The target was a CAP domain-containing protein from Rhizobiaceae.

Target sequence: MQTRRFVLLGSGAAGLALIAGCSTLGTRSSIPGQVVTMDAIERVNAFRVANGRTPLRHDARASEAALSHARTMAENRRMAHNIGVGADFVQRMKGQNVTLPAAENIATGQATVDRALLAWEVSASHRANTLDPRFTGLGVAMAQDTGNGGAPYWAMILSGG

Starting binder, a 76-residue minibinder: MKKFSAFIFLGDEVSEVEIELEDDPSKASKGETITVTTVEGNEVEIDLSKLTIDDNGDYFYKSEDGSYEAVIFEAI

Predicted complex (target, then binder):
Amino acid sequence: MQTRRFVLLGSGAAGLALIAGCSTLGTRSSIPGQVVTMDAIERVNAFRVANGRTPLRHDARASEAALSHARTMAENRRMAHNIGVGADFVQRMKGQNVTLPAAENIATGQATVDRALLAWEVSASHRANTLDPRFTGLGVAMAQDTGNGGAPYWAMILSGG
Amino acid sequence: MKKFSAFIFLGDEVSEVEIELEDDPSKASKGETITVTTVEGNEVEIDLSKLTIDDNGDYFYKSEDGSYEAVIFEAI
Repeated sequence: MQTRRFVLLGSGAAGLALIAGCSTLGTRSSIPGQVVTMDAIERVNAFRVANGRTPLRHDARASEAALSHARTMAENRRMAHNIGVGADFVQRMKGQNVTLPAAENIATGQATVDRALLAWEVSASHRANTLDPRFTGLGVAMAQDTGNGGAPYWAMILSGG
Repeated sequence: MKKFSAFIFLGDEVSEVEIELEDDPSKASKGETITVTTVEGNEVEIDLSKLTIDDNGDYFYKSEDGSYEAVIFEAI
């Protein structure tokens, strides 16, 4: 159907793939983001210790998962734990080899990681995730579509053993 | 006008936006309200006369139906 318009005779699958790939790649290739776990971990652990909890360690897998989700939120301009098919939180953790149990806090608009952390501390449900004694690992990241005036999106993943 | 920051907690949205007020919120008239647009474009109304001050000196608001909350921070 559309392959005949986008491809040469006899090579429709290759032509279709190239056309679709080119169009899609040009629009999605550059959401800036960074892992900020090492910027966050001292404040998170000060908060946990003040509340009778053990400190967390940097979890590289949780950090990469947080970065992936922050980019997804920034790209879609949407705050949700589940964006897209097969993207529920548990599936994202398993697909990125993050040890369960795990939890996720998300936020948007904060200019610094400290402001995101504060928002999660003052919210009862997000504070409960941050203080959950089951967790041992921490990953925090942000992403922002600065080229198109997007707001920053923050993700924090607490992971277990 | 003075600049403040507001955390808005609305459903799953946890956002921070800048707001401008004529003066310190503690000086608000009875029934004085503002409308704040969240990062995702939702509008919430805050009755400045119903703010409470928490232990850190920040202003706290809960909506009448419990559907959203706000924390307002003074700009230093």

None of these binders was made or assayed, and every structure and binding effect described here is a prediction.

The first design, Ser5→Trp, was strongly disfavored by the calculation. The small serine on the binder's first strand had only grazed the target's Arg115, whereas tryptophan packed against it. Arg115 also formed a salt bridge with binder Glu16, so a bulky neighbor may have been awkward there, although no loss of that bridge was seen. The starting binder was kept.

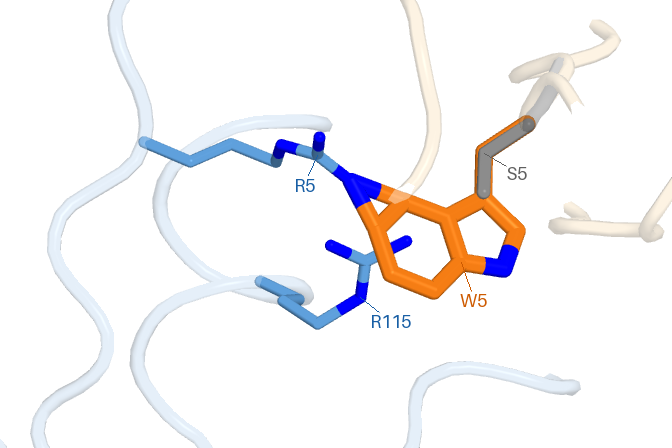
Ser5→Trp near target Arg5 and Arg115, with the old binder laid onto the new pose, the old side chain in gray, the new one in orange and target residues in blue. Throughout, dashed lines are the polar contacts of just the one model drawn; the text counts only contacts that most of the models share.

The calculation disfavored Val14→Leu. On the binder's second strand, valine had packed against target Ala107 and His126 and made a backbone-to-backbone hydrogen bond with Thr108. Leucine kept the bond and the Ala107 contact but traded His126 for Ala119, while binder Phe9 lost its packing on Ala119 and Val122. The longer side chain seemed to intrude on space that Phe9 had used.

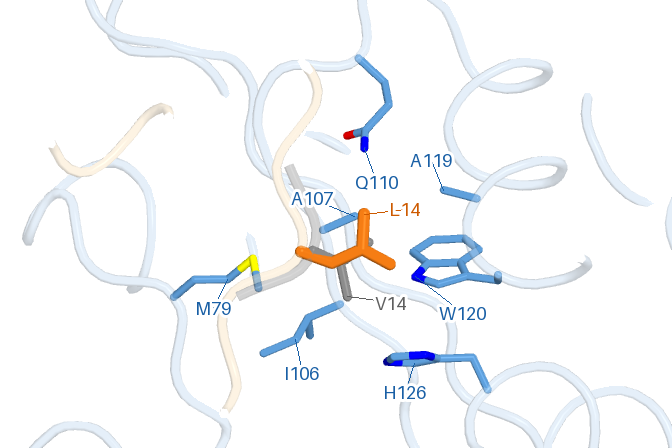
Val14→Leu among target residues including Ala107, Ala119 and His126.

Glu40→Arg was heavily disfavored. From a binder loop, glutamate had packed on target Arg78 and Met79 and hydrogen-bonded to the Met79 backbone. Arginine still touched both residues, but the hydrogen bond disappeared, its positive charge lay close to that of Arg78, and the binder shifted on the target. An unfriendly electrostatic setting was a likely cause.

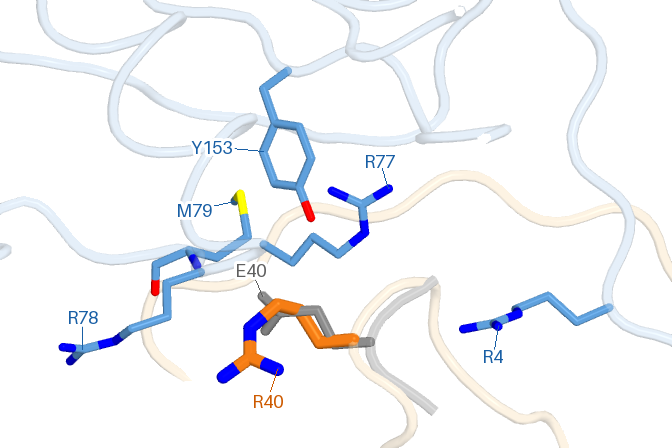
Glu40→Arg beside target Arg77, Arg78 and Met79.

With Phe7→Asn, the design was disfavored. The phenylalanine ring on the binder's first strand had rested on Leu118, Ala119 and Val122, a nonpolar patch on a target helix. Asparagine gave up all of that packing and made a hydrogen bond to target Gln110 instead. This was apparently a poor exchange, as a surface hydrogen bond must compete with water.

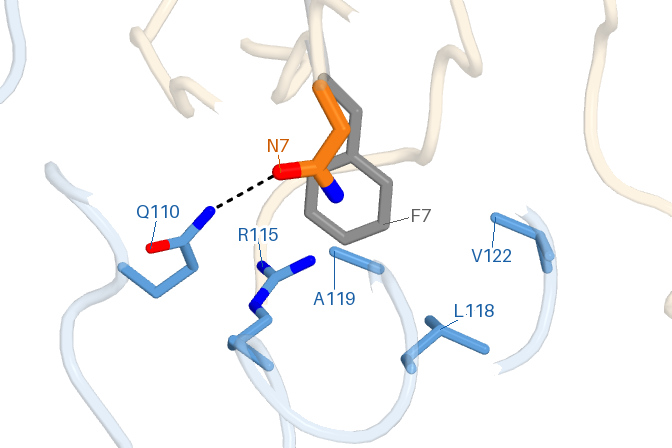
Phe7→Asn with target Gln110, Leu118, Ala119 and Val122.

Glu13→Val was disfavored by a wide margin. Both the old and the new side chain, on the binder's second strand, packed on target Met79, and neighboring binder Asp12 even gained a backbone hydrogen bond to target His126. The contacts did not explain the penalty. The edit removed a negative charge from a binder facing an arginine-bearing surface, but a role for charge remained conjecture.

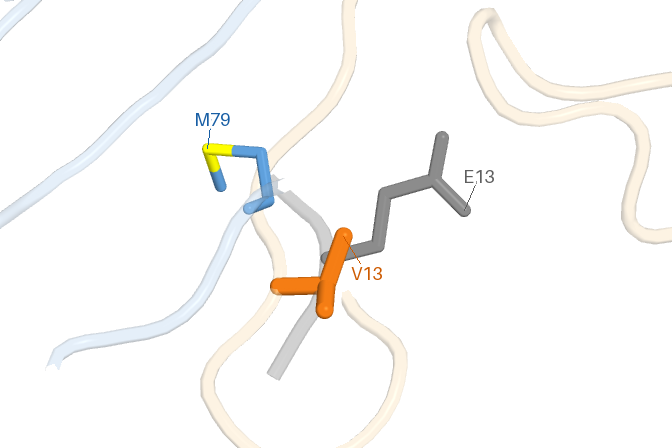
Glu13→Val next to target Met79.

The calculation strongly disfavored Phe7→Gln. No reliable binding arrangement emerged, so no new contacts could be assigned. Glutamine is longer than asparagine but likewise ends in a polar amide, and it was presumably a poor substitute for a ring lying across target Leu118, Ala119 and Val122.

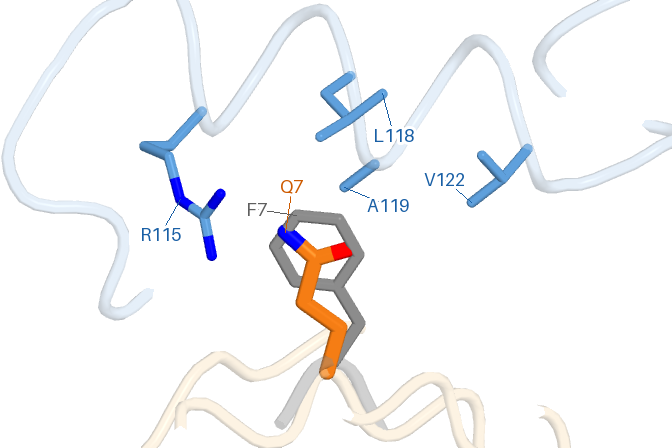
Phe7→Gln, laid onto the earlier design's pose, with target Arg115, Leu118, Ala119 and Val122.

Glu16→His was sharply disfavored too. This glutamate on the binder's second strand had made a backbone-to-backbone hydrogen bond with target Thr108, packed on Gln110 and formed the salt bridge with Arg115. With histidine, the binder could not be placed with confidence. Histidine carries no negative charge to pair with arginine, which suggested that the salt bridge helped hold the strand in position.

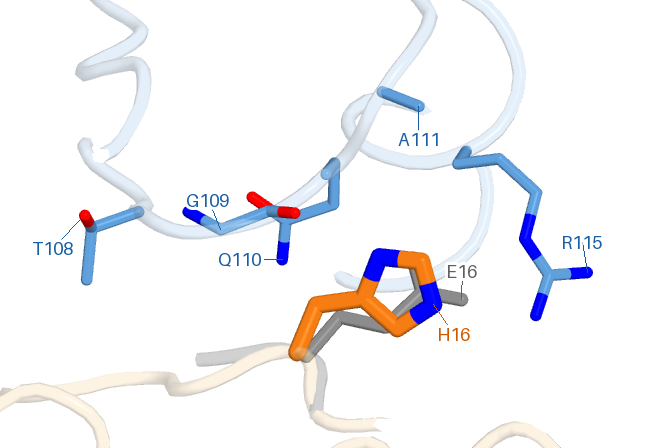
Glu16→His, laid onto the earlier design's pose, near target Thr108, Gln110 and Arg115.

Val14→Ala was neither favored nor disfavored by the calculation. Alanine retained the packing on target Ala107 and the backbone bond with Thr108, lost the His126 contact, and gained a backbone hydrogen bond to Gln110. The gain may have offset the loss, and the position evidently tolerated a smaller nonpolar side chain. With nothing to choose between them, the starting binder remained the best design so far.

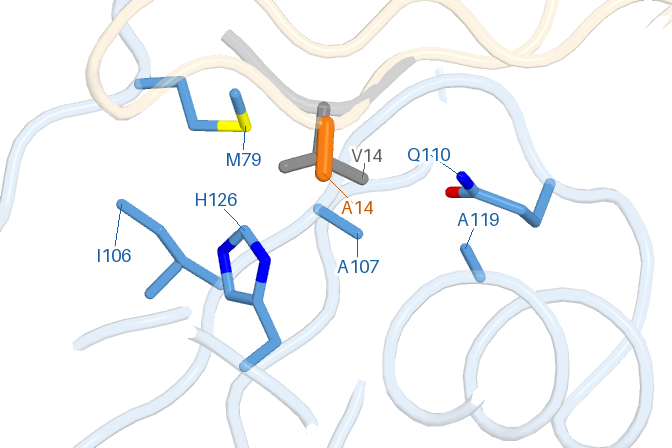
Val14→Ala among target residues including Ala107, Gln110 and His126.

Glu74→Asp was favored by the calculation. The residue sat in a loop near the binder's C-terminus and had no persistent contact with the target before or after the edit, which kept the charge and shortened the side chain by one carbon. The binder settled into a different position, so the benefit was probably indirect, and no contact of residue 74 accounted for it. This became the best design so far, and Asp74 was carried forward.

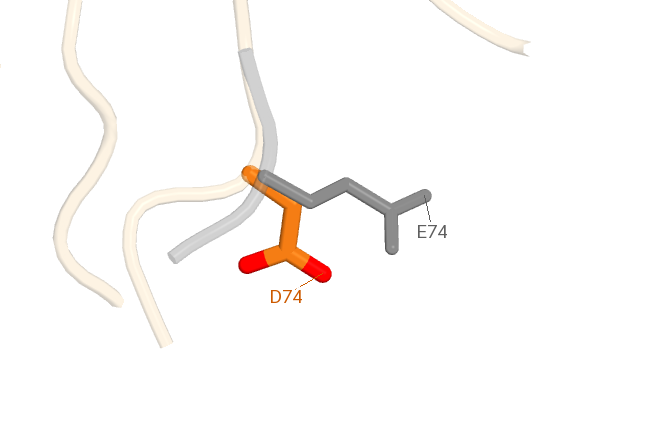
Glu74→Asp, with no target residue close enough to be drawn.

On that background, Glu40→Lys was strongly disfavored. Lysine kept the packing on target Met79 but lost the Arg78 contact and the hydrogen bond to the Met79 backbone, and the binder moved. Like arginine before it, lysine brought a positive charge toward the target loop bearing Arg77 and Arg78, which pointed to charge as the shared problem.

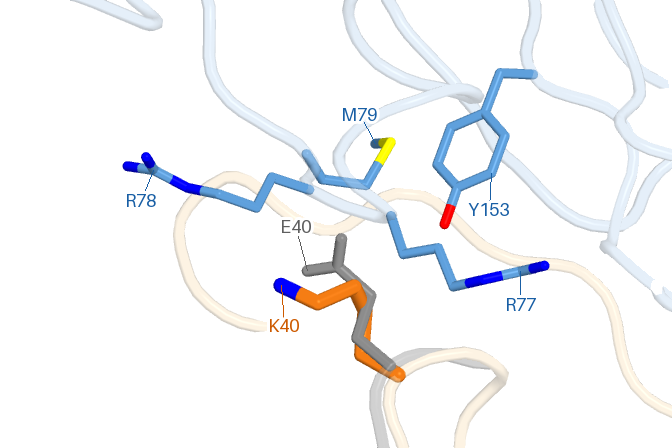
Glu40→Lys beside target Arg77, Arg78 and Met79.

The calculation came out heavily against Ser15→Arg. Serine, on the binder's second strand, had only brushed target Thr108 and Gln110, while arginine packed on Met79 and Thr108. Nearby, binder Asp12 gained a backbone hydrogen bond to target His126, and binder Glu13 gained a hydrogen bond to His81 and packing on Ile106. However, binder Phe9 lost target Ala119, and binder Glu40 lost its Arg78 packing and its bond to the Met79 backbone. The large cation seemed to rearrange the interface at a cost that the new contacts did not repay.

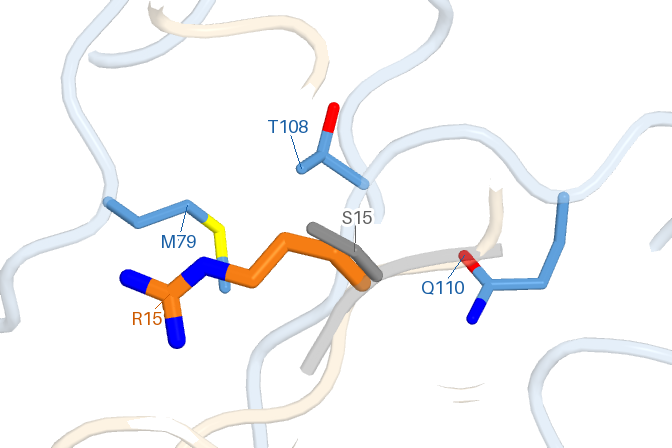
Ser15→Arg with target Met79, Thr108 and Gln110.

Val14→Ser was disfavored. Serine preserved the Ala107 contact and the backbone bond with Thr108 on the target, but no longer reached His126. Alanine had lost that same contact without penalty, so size alone was not the explanation. Serine lacked alanine's extra backbone bond to Gln110, and its hydroxyl may have been poorly accommodated in a spot suited to small nonpolar groups.

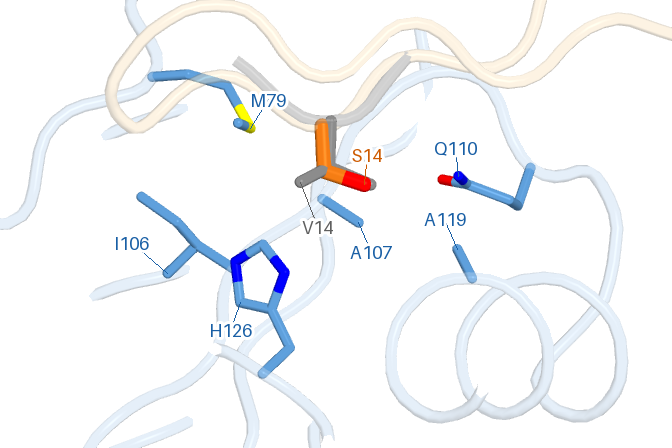
Val14→Ser among target residues including Ala107, Gln110 and His126.

Phe7→Trp was also disfavored by the calculation. In the best design so far, phenylalanine packed on target Arg115 as well as Leu118, Ala119 and Val122. Tryptophan held only Leu118 and Ala119, and the binder shifted, with its Glu16 gaining contact with target Gly109 and its Phe73 losing contact with Leu118. The larger ring system appeared to fit the helix less well, so being aromatic was not enough.

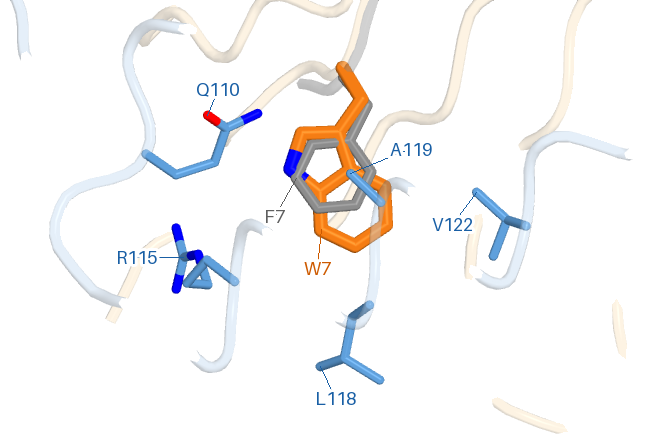
Phe7→Trp with target Arg115, Leu118, Ala119 and Val122.

For Glu16→Leu, the design was strongly disfavored. As with histidine, the prediction gave no trustworthy placement of the binder. Leucine could in principle have supplied the backbone bond to target Thr108 and some packing on Gln110, but not the salt bridge to Arg115. That strengthened the inference that the carboxylate itself mattered.

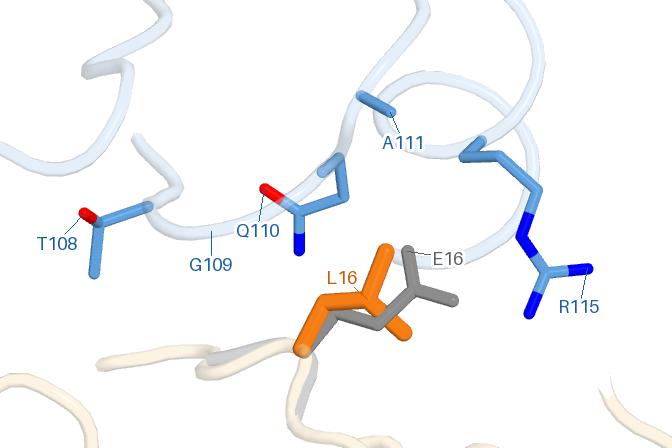
Glu16→Leu, laid onto the earlier design's pose, near target Thr108, Gln110 and Arg115.

The calculation disfavored Val39→Tyr. Valine, in a binder loop, had packed on target Thr108, and tyrosine kept that contact while reaching farther to Ala151. The binder shifted, however, and its Phe7 lost contact with target Val122. The added bulk may have won a peripheral contact at the expense of a more useful one on the helix.

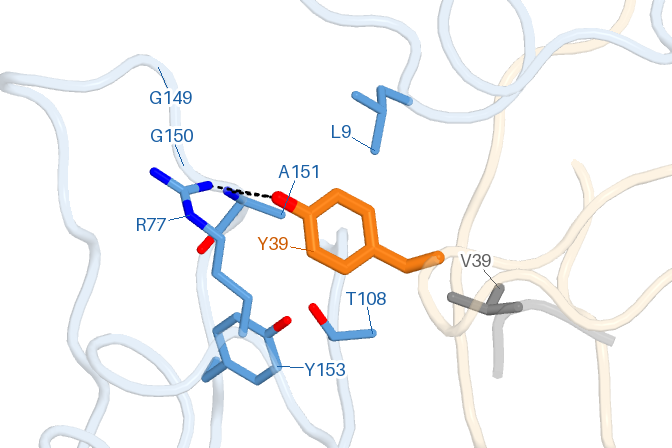
Val39→Tyr among target residues including Thr108, Ala151 and Tyr153.

Glu40→Leu was favored. Leucine packed on target Met79, gave up glutamate's Arg78 contact and its hydrogen bond to the Met79 backbone, and the binder's position changed. Lysine had lost the same interactions and fared far worse, so their loss could not by itself explain the earlier penalties. More plausibly, an uncharged, nonpolar side chain suited the methionine while avoiding repulsion from the adjacent arginines. Leu40 was carried forward with Asp74 in the new best design so far.

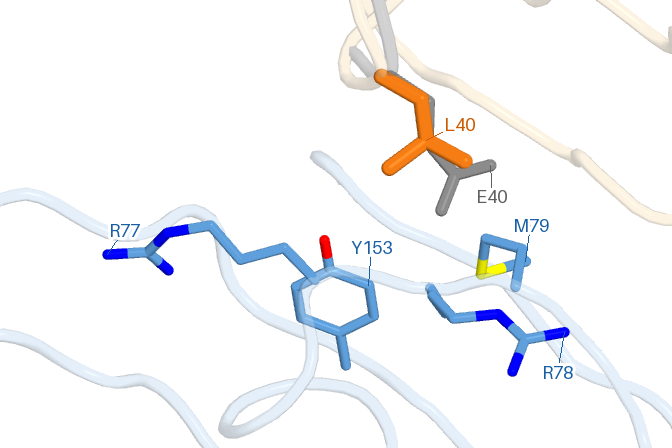
Glu40→Leu beside target Arg77, Arg78 and Met79.

Leu40→Arg was disfavored by a large margin. Arginine packed on target Met79 just as leucine had, so the contacts alone did not separate them. No close approach to the Arg78 charge appeared this time, but the result matched the earlier arginine and lysine designs and was consistent with a longer-range penalty for positive charge near this target loop. Leu40 was retained.

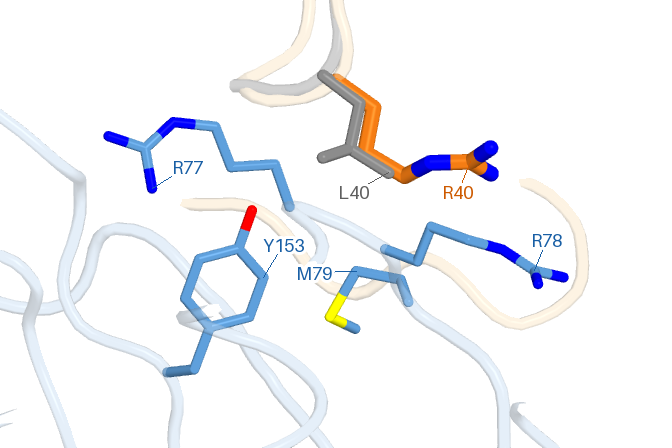
Leu40→Arg beside target Arg77, Arg78 and Met79.

Phe7→Met was disfavored by the calculation. Methionine preserved the packing on target Arg115, Leu118 and Ala119 but missed Val122. A flexible nonpolar chain apparently could not cover the helix as fully as the flat phenyl ring. The Val122 contact had also been absent with asparagine and tryptophan, which suggested that reaching it was part of phenylalanine's advantage.

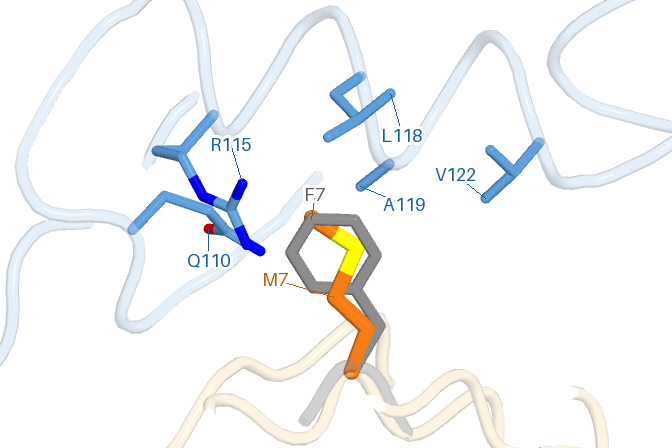
Phe7→Met with target Arg115, Leu118, Ala119 and Val122.

The best design overall carried Glu40→Leu + Glu74→Asp. The calculation strongly favored it over the starting binder, and its interface was predicted with confidence.

Final binder sequence: MKKFSAFIFLGDEVSEVEIELEDDPSKASKGETITVTTVLGNEVEIDLSKLTIDDNGDYFYKSEDGSYEAVIFDAI

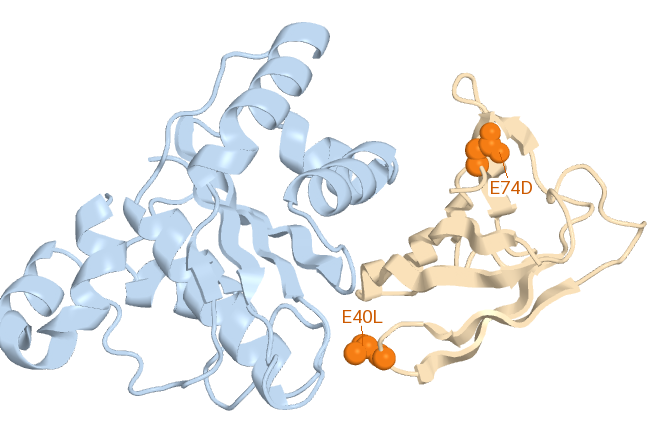
The whole final complex, with the target in pale blue, the binder in pale orange and the side chains that differ from the start as orange spheres.

Taken together, the predictions favored a binder that paired its second strand with the target's backbone at Thr108, through Val14 and Glu16, and laid nonpolar rings on the neighboring helix. Binder position 7 called for phenylalanine, spanning target Arg115, Leu118, Ala119 and Val122, and polar, larger or more flexible replacements all did worse. Binder Phe9, on target Ala119, Val122 and Ser123, and Phe73, on Leu118, extended that packing, though neither was edited. Position 16 called for glutamate, most likely for its salt bridge to target Arg115, and position 14 for a small nonpolar residue, valine or alanine, against target Ala107.

At target Met79, the predictions favored leucine at binder position 40 and glutamate over valine at position 13. Away from the interface, they preferred aspartate at binder position 74, for reasons the contacts left open. They argued against positive charge at position 40, near the target's Arg77 and Arg78, and against the bulky replacements tried for binder Ser5, Ser15 and Val39, each of which added contacts yet made the design worse.